# Editing a minibinder against a blue-light sensor

The target is a bacterial FAD-dependent sensor of blue light.

Target sequence: MLNCSVVFVSSAVEELTEVRIAELMAAGAEFNEACGSRAVVCFDGSRFFTYLEGTASAVGATMVYVESLDIHSELVQLARGAVQKLRFSDQPLLFMRVSTPCLKTLVRADWTNFSQRLKGRFEPVTGMEQLAELVARHREPAEA

Starting binder: SKREDAEILLRDLRVLRKFYRRVDDLDIIRTAKNYFESLAARVEALYDFISEEAKEIFEEIKRYFEERLR

All structures and binding outcomes here are computed predictions, not measurements.

## Trial 1

Q: What is the expected binding outcome of the binder edits Arg11→Trp and Thr31→Leu?

A: Probably much weaker binding, with no reliable pose. Binder Arg11 forms a salt bridge with target Glu23, while Thr31 packs against target Cys35 and hydrogen-bonds to Ser57. Neither replacement can make those polar bonds, so either may be responsible. The starting design remains the parent, the best so far.

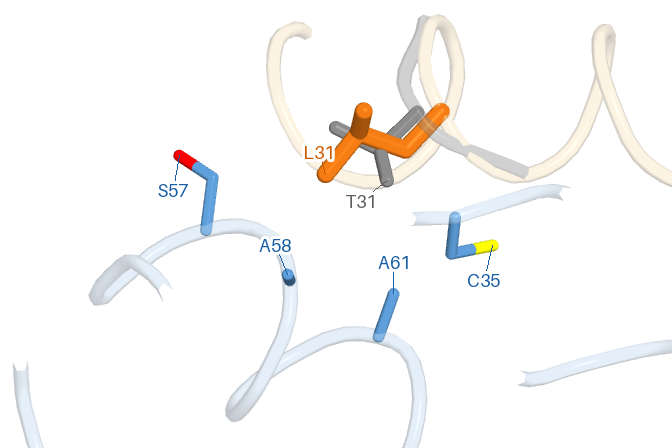
Thr31→Leu near target Cys35, Ser57 and Ala61, with the old side chain gray, the new one orange and target residues blue. Here and below, any dashes link polar atoms that lie close in one sampled model; a bond that most other predictions lack is treated as absent in the text.

## Trial 2

Q: Do Arg22→Leu and Leu39→Phe improve predicted binding?

A: No, it is about the same, and the parent stays. Leucine at 22 rests on target Val64 as arginine does, suggesting that the charge is dispensable. Leu39 only grazes target Glu30, and phenylalanine finds no lasting contact.

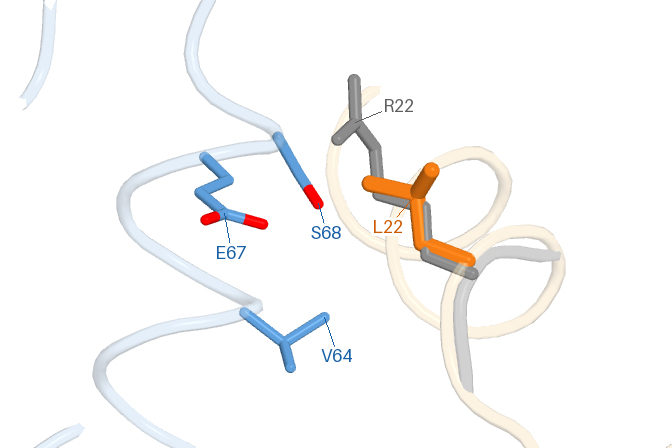
Arg22→Leu beside target Val64, Glu67 and Ser68.

## Trial 3

Q: Does the variant with Phe19→Trp, Arg22→Leu and Leu39→Tyr retain less predicted affinity than the parent?

A: Yes, far less, and its placement is uncertain. Binder Phe19, in the first helix, lies against target Ala61, Val64 and Tyr65, where tryptophan may be too bulky. Leu22 was tolerated before, but Tyr39 could also contribute. The edits are dropped.

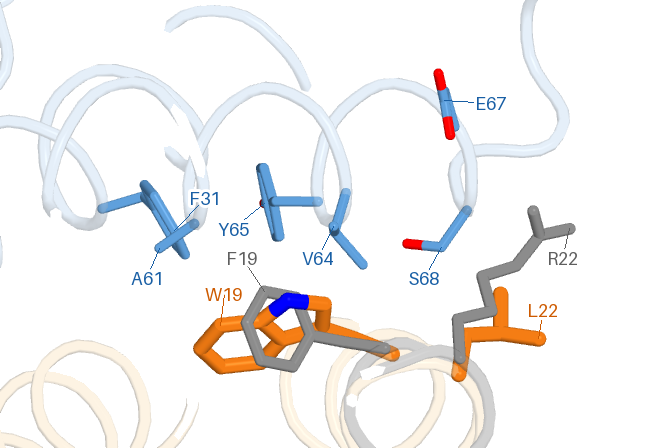
Phe19→Trp and Arg22→Leu near target Ala61, Val64, Tyr65 and Ser68.

## Trial 4

Q: Is the variant with Thr31→Asn and Arg42→Tyr expected to bind better or worse than the parent?

A: Much worse, with no dependable pose, so the parent stays. Tyrosine cannot reproduce binder Arg42's salt bridge to target Glu30, and the more polar asparagine may pack poorly against target Cys35. Their effects cannot be separated.

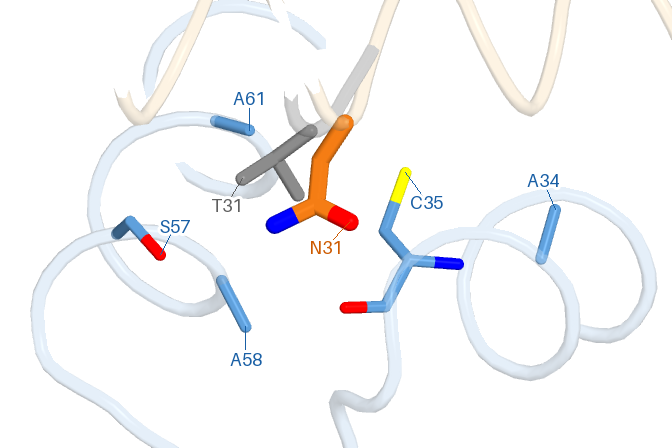
Thr31→Asn, overlaid on the parent's pose, near target Cys35, Ser57 and Ala61.

## Trial 5

Q: Compared with the parent, does Asp27→Glu improve modelled binding?

A: Yes, it does, and this variant becomes the parent. The edit lengthens an acidic side chain in the second helix by one carbon. Both versions merely brush target Ser57, so the contacts do not explain the gain.

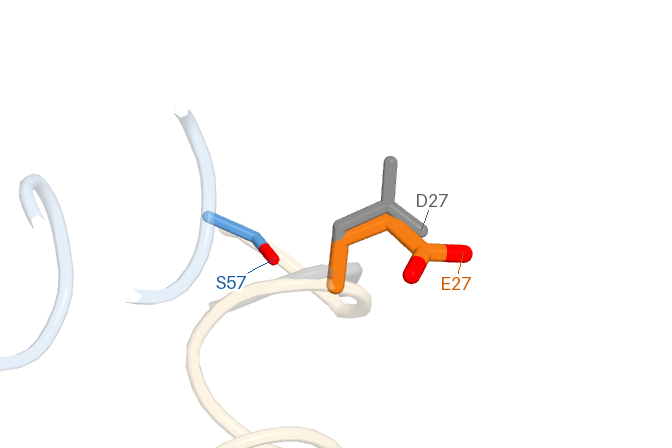
Asp27→Glu beside target Ser57.

## Trial 6

Q: Which is predicted to bind more tightly, the parent or the variant with Phe19→Val, Thr31→Val and Arg42→Lys?

A: The parent, which is retained. Val19 still touches target Val64 and Tyr65, but loses Phe31, Ala61 and a backbone hydrogen bond to Ser68. Binder Val31 trades its hydrogen bond to target Ser57 for packing, and Lys42 preserves the bridge to target Glu30. The lost contacts at 19 are a plausible cost.

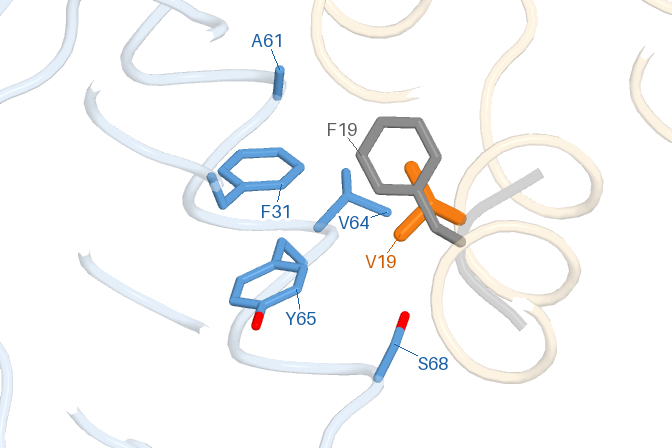
Phe19→Val among target Phe31, Ala61, Val64, Tyr65 and Ser68.

## Trial 7

Q: What is the expected outcome of Arg11→Lys, Arg22→Leu and Tyr35→Leu?

A: Probably a steep drop in binding, with no trustworthy pose. Lysine keeps the charge facing target Glu23 but has less reach. Leu22 cannot hydrogen-bond to the target Glu67 backbone as arginine does here, and Leu35 removes a ring lying on target Glu30, Phe31 and Ala34. No single cause is established, and no edit is kept.

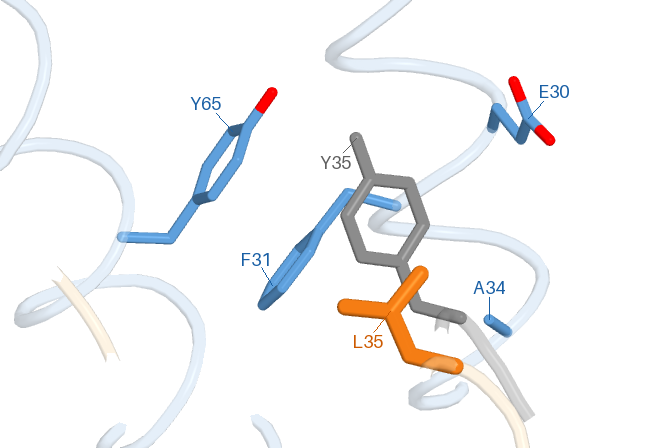
Tyr35→Leu near target Glu30, Phe31 and Ala34.

## Trial 8

Q: Do Thr31→Val and Arg42→Lys make this a better binder in the prediction?

A: Yes, and both enter the parent. Valine has threonine's shape with a methyl replacing the hydroxyl, which may suit packing against target Cys35 and Ser57. Lys42 still pairs with target Glu30. The two share the credit. Trial 6 differs only by Phe19→Val, marking that edit as costly in this background.

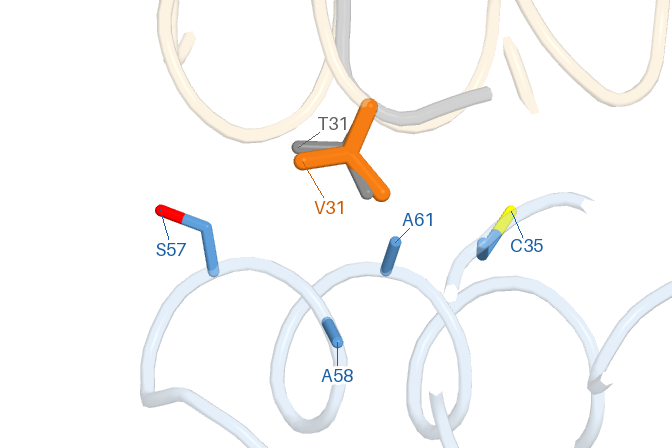
Thr31→Val beside target Cys35, Ser57 and Ala61.

## Trial 9

Q: Does the variant with Arg11→His, Asp12→Lys and Tyr35→Leu retain less computed affinity than the parent?

A: Yes, far less; it has no convincing pose and is discarded. Lys12 could relieve the repulsion between binder Asp12 and target Glu30. However, mostly uncharged histidine is a poor partner for target Glu23, and the ring at binder position 35 is gone, so any benefit may be masked.

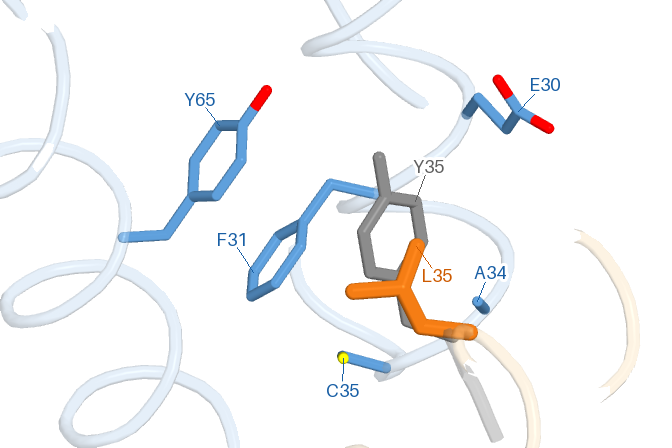
Tyr35→Leu facing target Glu30, Phe31, Ala34 and Tyr65.

## Trial 10

Q: Should the variant with Phe19→Arg, Ile28→Val and Lys42→Arg be expected to bind better or worse than the parent?

A: Much worse, so it is set aside. Arg19 hydrogen-bonds to target Ser68 and touches Val64, but leaves Phe31, Ala61 and Tyr65. A charge probably suits this largely nonpolar patch badly. Binder Val28 still meets target Gly60 and Ala61, and Arg42 still bridges to target Glu30, making position 19 the likeliest cause.

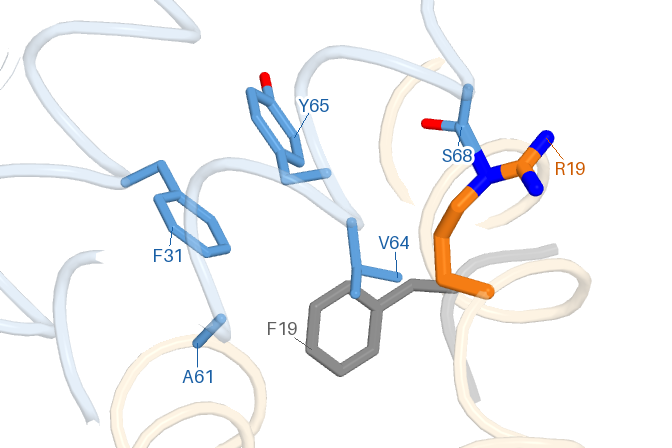
Phe19→Arg among target Phe31, Val64, Tyr65 and Ser68.

## Trial 11

Q: Relative to the parent, do Val15→Asn, Ile28→His and Tyr35→Phe improve modelled binding?

A: No, it declines sharply, and the parent stands. Asn15 keeps target Tyr65 and Leu69 but loses Ser68. His28 adds target Ser57 to Gly60 and Ala61, while Phe35 adds target Tyr65. Binder Lys18 even gains a salt bridge to target Asp70. Placing polar groups at two hydrophobic positions may outweigh these additions, as may losing the tyrosine hydroxyl.

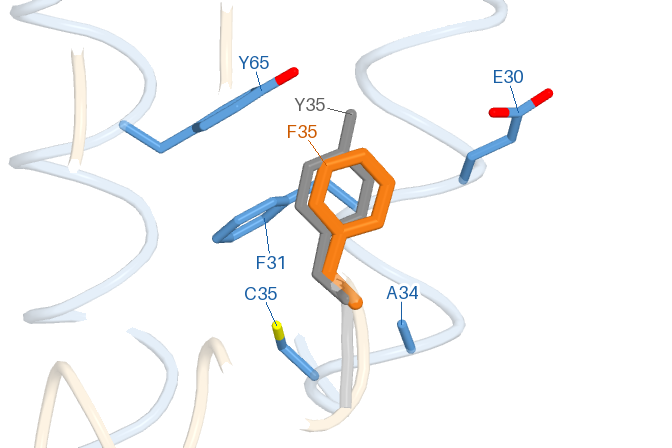
Tyr35→Phe near target Glu30, Phe31, Ala34 and Tyr65.

## Trial 12

Q: Which is predicted to bind more tightly, the parent or the variant with Phe19→Val and Tyr47→Gly?

A: The parent, by a wide margin, so it stays. Val19 again touches only target Val64 and Tyr65. Binder Arg22 gains a hydrogen bond to target Ser68, but Tyr35 slips off target Glu30. Position 47 has no stable target contact either way, though glycine there could destabilize the binder's second helix.

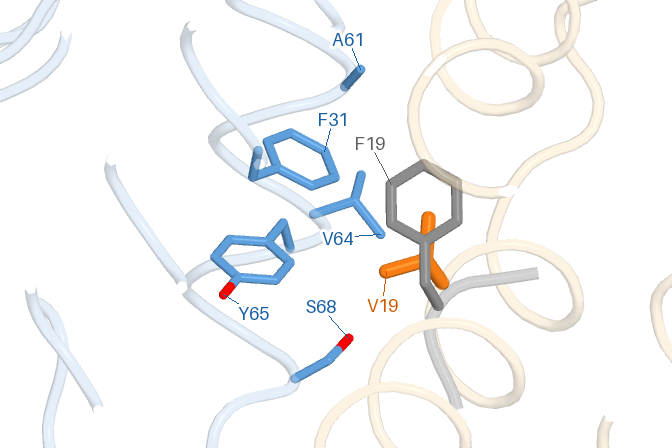
Phe19→Val near target Ala61, Val64 and Tyr65.

## Trial 13

Q: What is the expected binding outcome of Tyr35→Leu alone?

A: Probably greatly diminished binding, so tyrosine stays. Leucine still touches target Phe31 and Ala34 but no longer reaches Glu30. Tyrosine's broad, hydroxyl-tipped ring seems to fit this partly polar surface better. This edit could by itself account for the losses in trials 7 and 9.

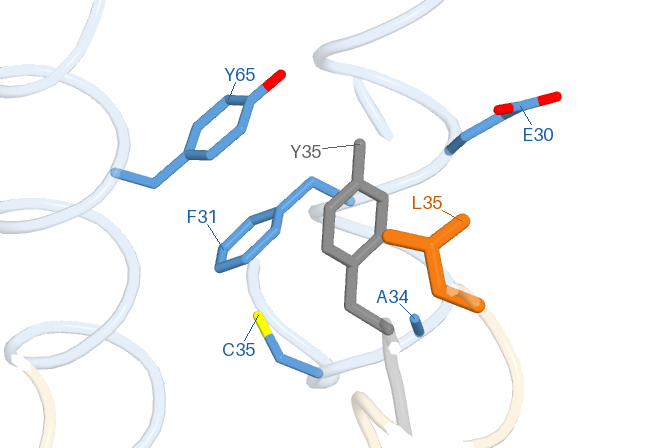
Tyr35→Leu beside target Glu30, Phe31 and Ala34.

## Trial 14

Q: Do Glu27→Ala and Tyr35→Phe yield a better predicted binder?

A: No, a far worse one, and neither is kept. Phe35 holds target Glu30 and Phe31 but exchanges Ala34 for Tyr65, while binder Phe19 loses target Phe31, as it did in trial 11. The hydroxyl may help position the ring. However, Ala27, still only skimming target Ser57, removes the glutamate that helped earlier.

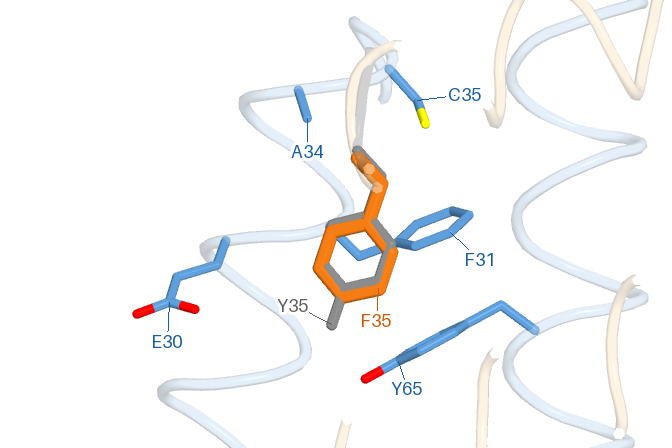
Tyr35→Phe among target Glu30, Phe31, Ala34 and Tyr65.

## Trial 15

Q: Does the variant with Arg11→Val, Phe19→Leu and Ile28→Met retain less predicted affinity than the parent?

A: Yes, much less, and no clear pose emerges. Valine cannot form the bridge to target Glu23, while the other edits reshape the packing around target Ala61. Any of them could contribute, and the parent is unchanged.

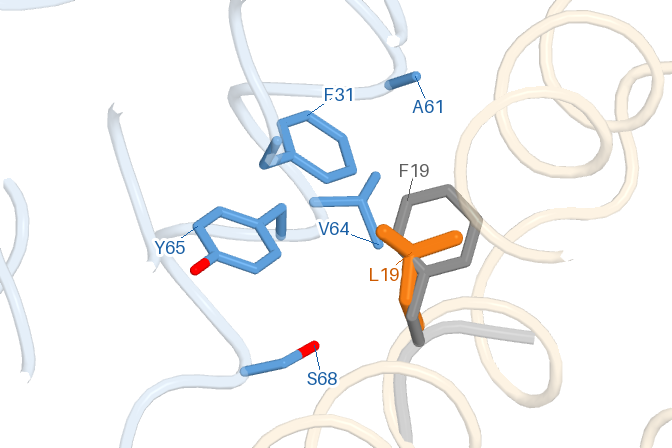
Phe19→Leu near target Phe31, Ala61, Val64 and Tyr65.

## Trial 16

Q: Is the variant with Arg22→Leu, Ala32→Val and Tyr35→Gln expected to bind better or worse than the parent?

A: Far worse, without a credible pose, so it is dropped. In the parent, Arg22 leans on target Glu67 and Ala32 only just reaches target Cys35. Valine might crowd that spot, but trial 13 suggests that replacing Tyr35's ring with flexible, polar glutamine is the larger problem.

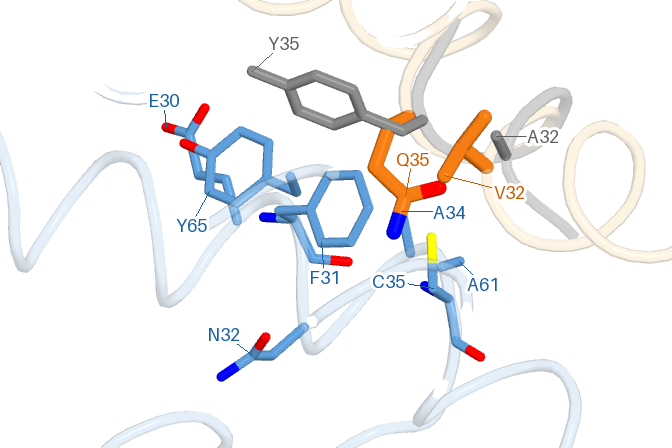
Tyr35→Gln and Ala32→Val, overlaid on the parent's pose, near target Glu30, Phe31, Ala34 and Cys35.

## Trial 17

Q: Compared with the parent, does Arg22→Asn improve modelled binding?

A: No, the two are on a par, and arginine stays. The shorter asparagine gives up target Glu67 and makes only faint contact with Val64 and Ser68. As in trial 2, this position appears to contribute little.

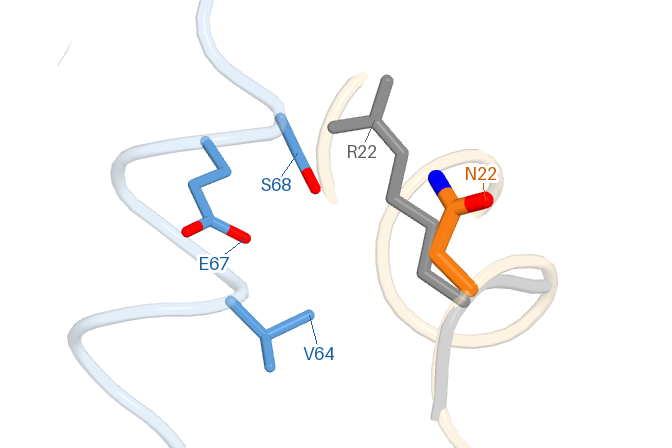
Arg22→Asn beside target Val64, Glu67 and Ser68.

## Trial 18

Q: Which is predicted to bind more tightly, the parent or the variant with Phe19→Val, Tyr20→Val and Tyr64→Phe?

A: The variant, and all three edits are kept. Val19 again contacts just target Val64 and Tyr65, while binder positions 20 and 64 have no steady target contact before or after. Binder Arg22 gains a hydrogen bond to target Ser68 and Val31 reaches target Ala61, but both also happened in trial 12, so contacts do not explain the improvement. The accompanying edits may change the binder's own packing in a way that suits Val19.

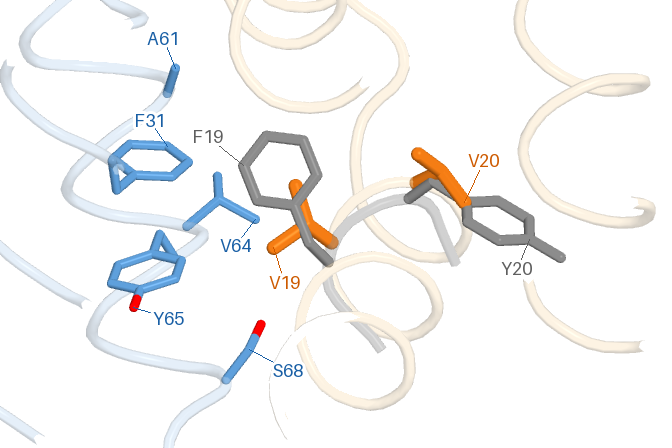
Phe19→Val and Tyr20→Val near target Phe31, Ala61, Val64 and Tyr65.

## What the predictions favor

The best design comes from trial 18 and carries Phe19→Val, Tyr20→Val, Asp27→Glu, Thr31→Val, Arg42→Lys and Tyr64→Phe. It has a confidently modelled interface and is predicted to bind far better than the start.

Final binder: SKREDAEILLRDLRVLRKVVRRVDDLEIIRVAKNYFESLAAKVEALYDFISEEAKEIFEEIKRFFEERLR

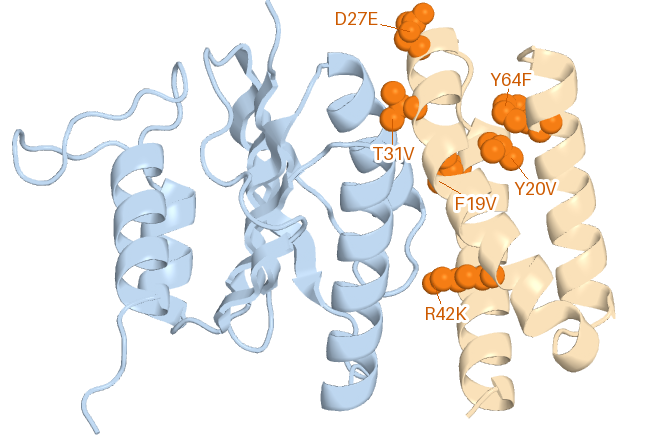
The final complex, with the target pale blue, the binder pale orange and side chains that differ from the start as orange spheres.

The predictions favor a largely nonpolar center. Binder Val15 lies on target Tyr65 and Leu69, Ile28 on target Gly60 and Ala61, and Val31 on target Cys35, Ser57 and Ala61. Position 19 suits a hydrophobic side chain against target Val64 and Tyr65: phenylalanine, or valine when accompanied by Val20 and Phe64. Binder Tyr35, covering target Glu30, Phe31 and Ala34, has the clearest support, since leucine alone is very costly and every variant replacing it fares badly.

Around this center, the predictions favor positive charges facing the target's glutamates: binder Arg11 for Glu23 and Lys42 for Glu30, though neither position is tested alone. Glutamate beats aspartate at binder position 27, and position 22 is tolerant. They argue against removing those salt bridges, replacing Tyr35, or putting polar or much bulkier side chains into the nonpolar center, although most of that evidence comes from combined edits.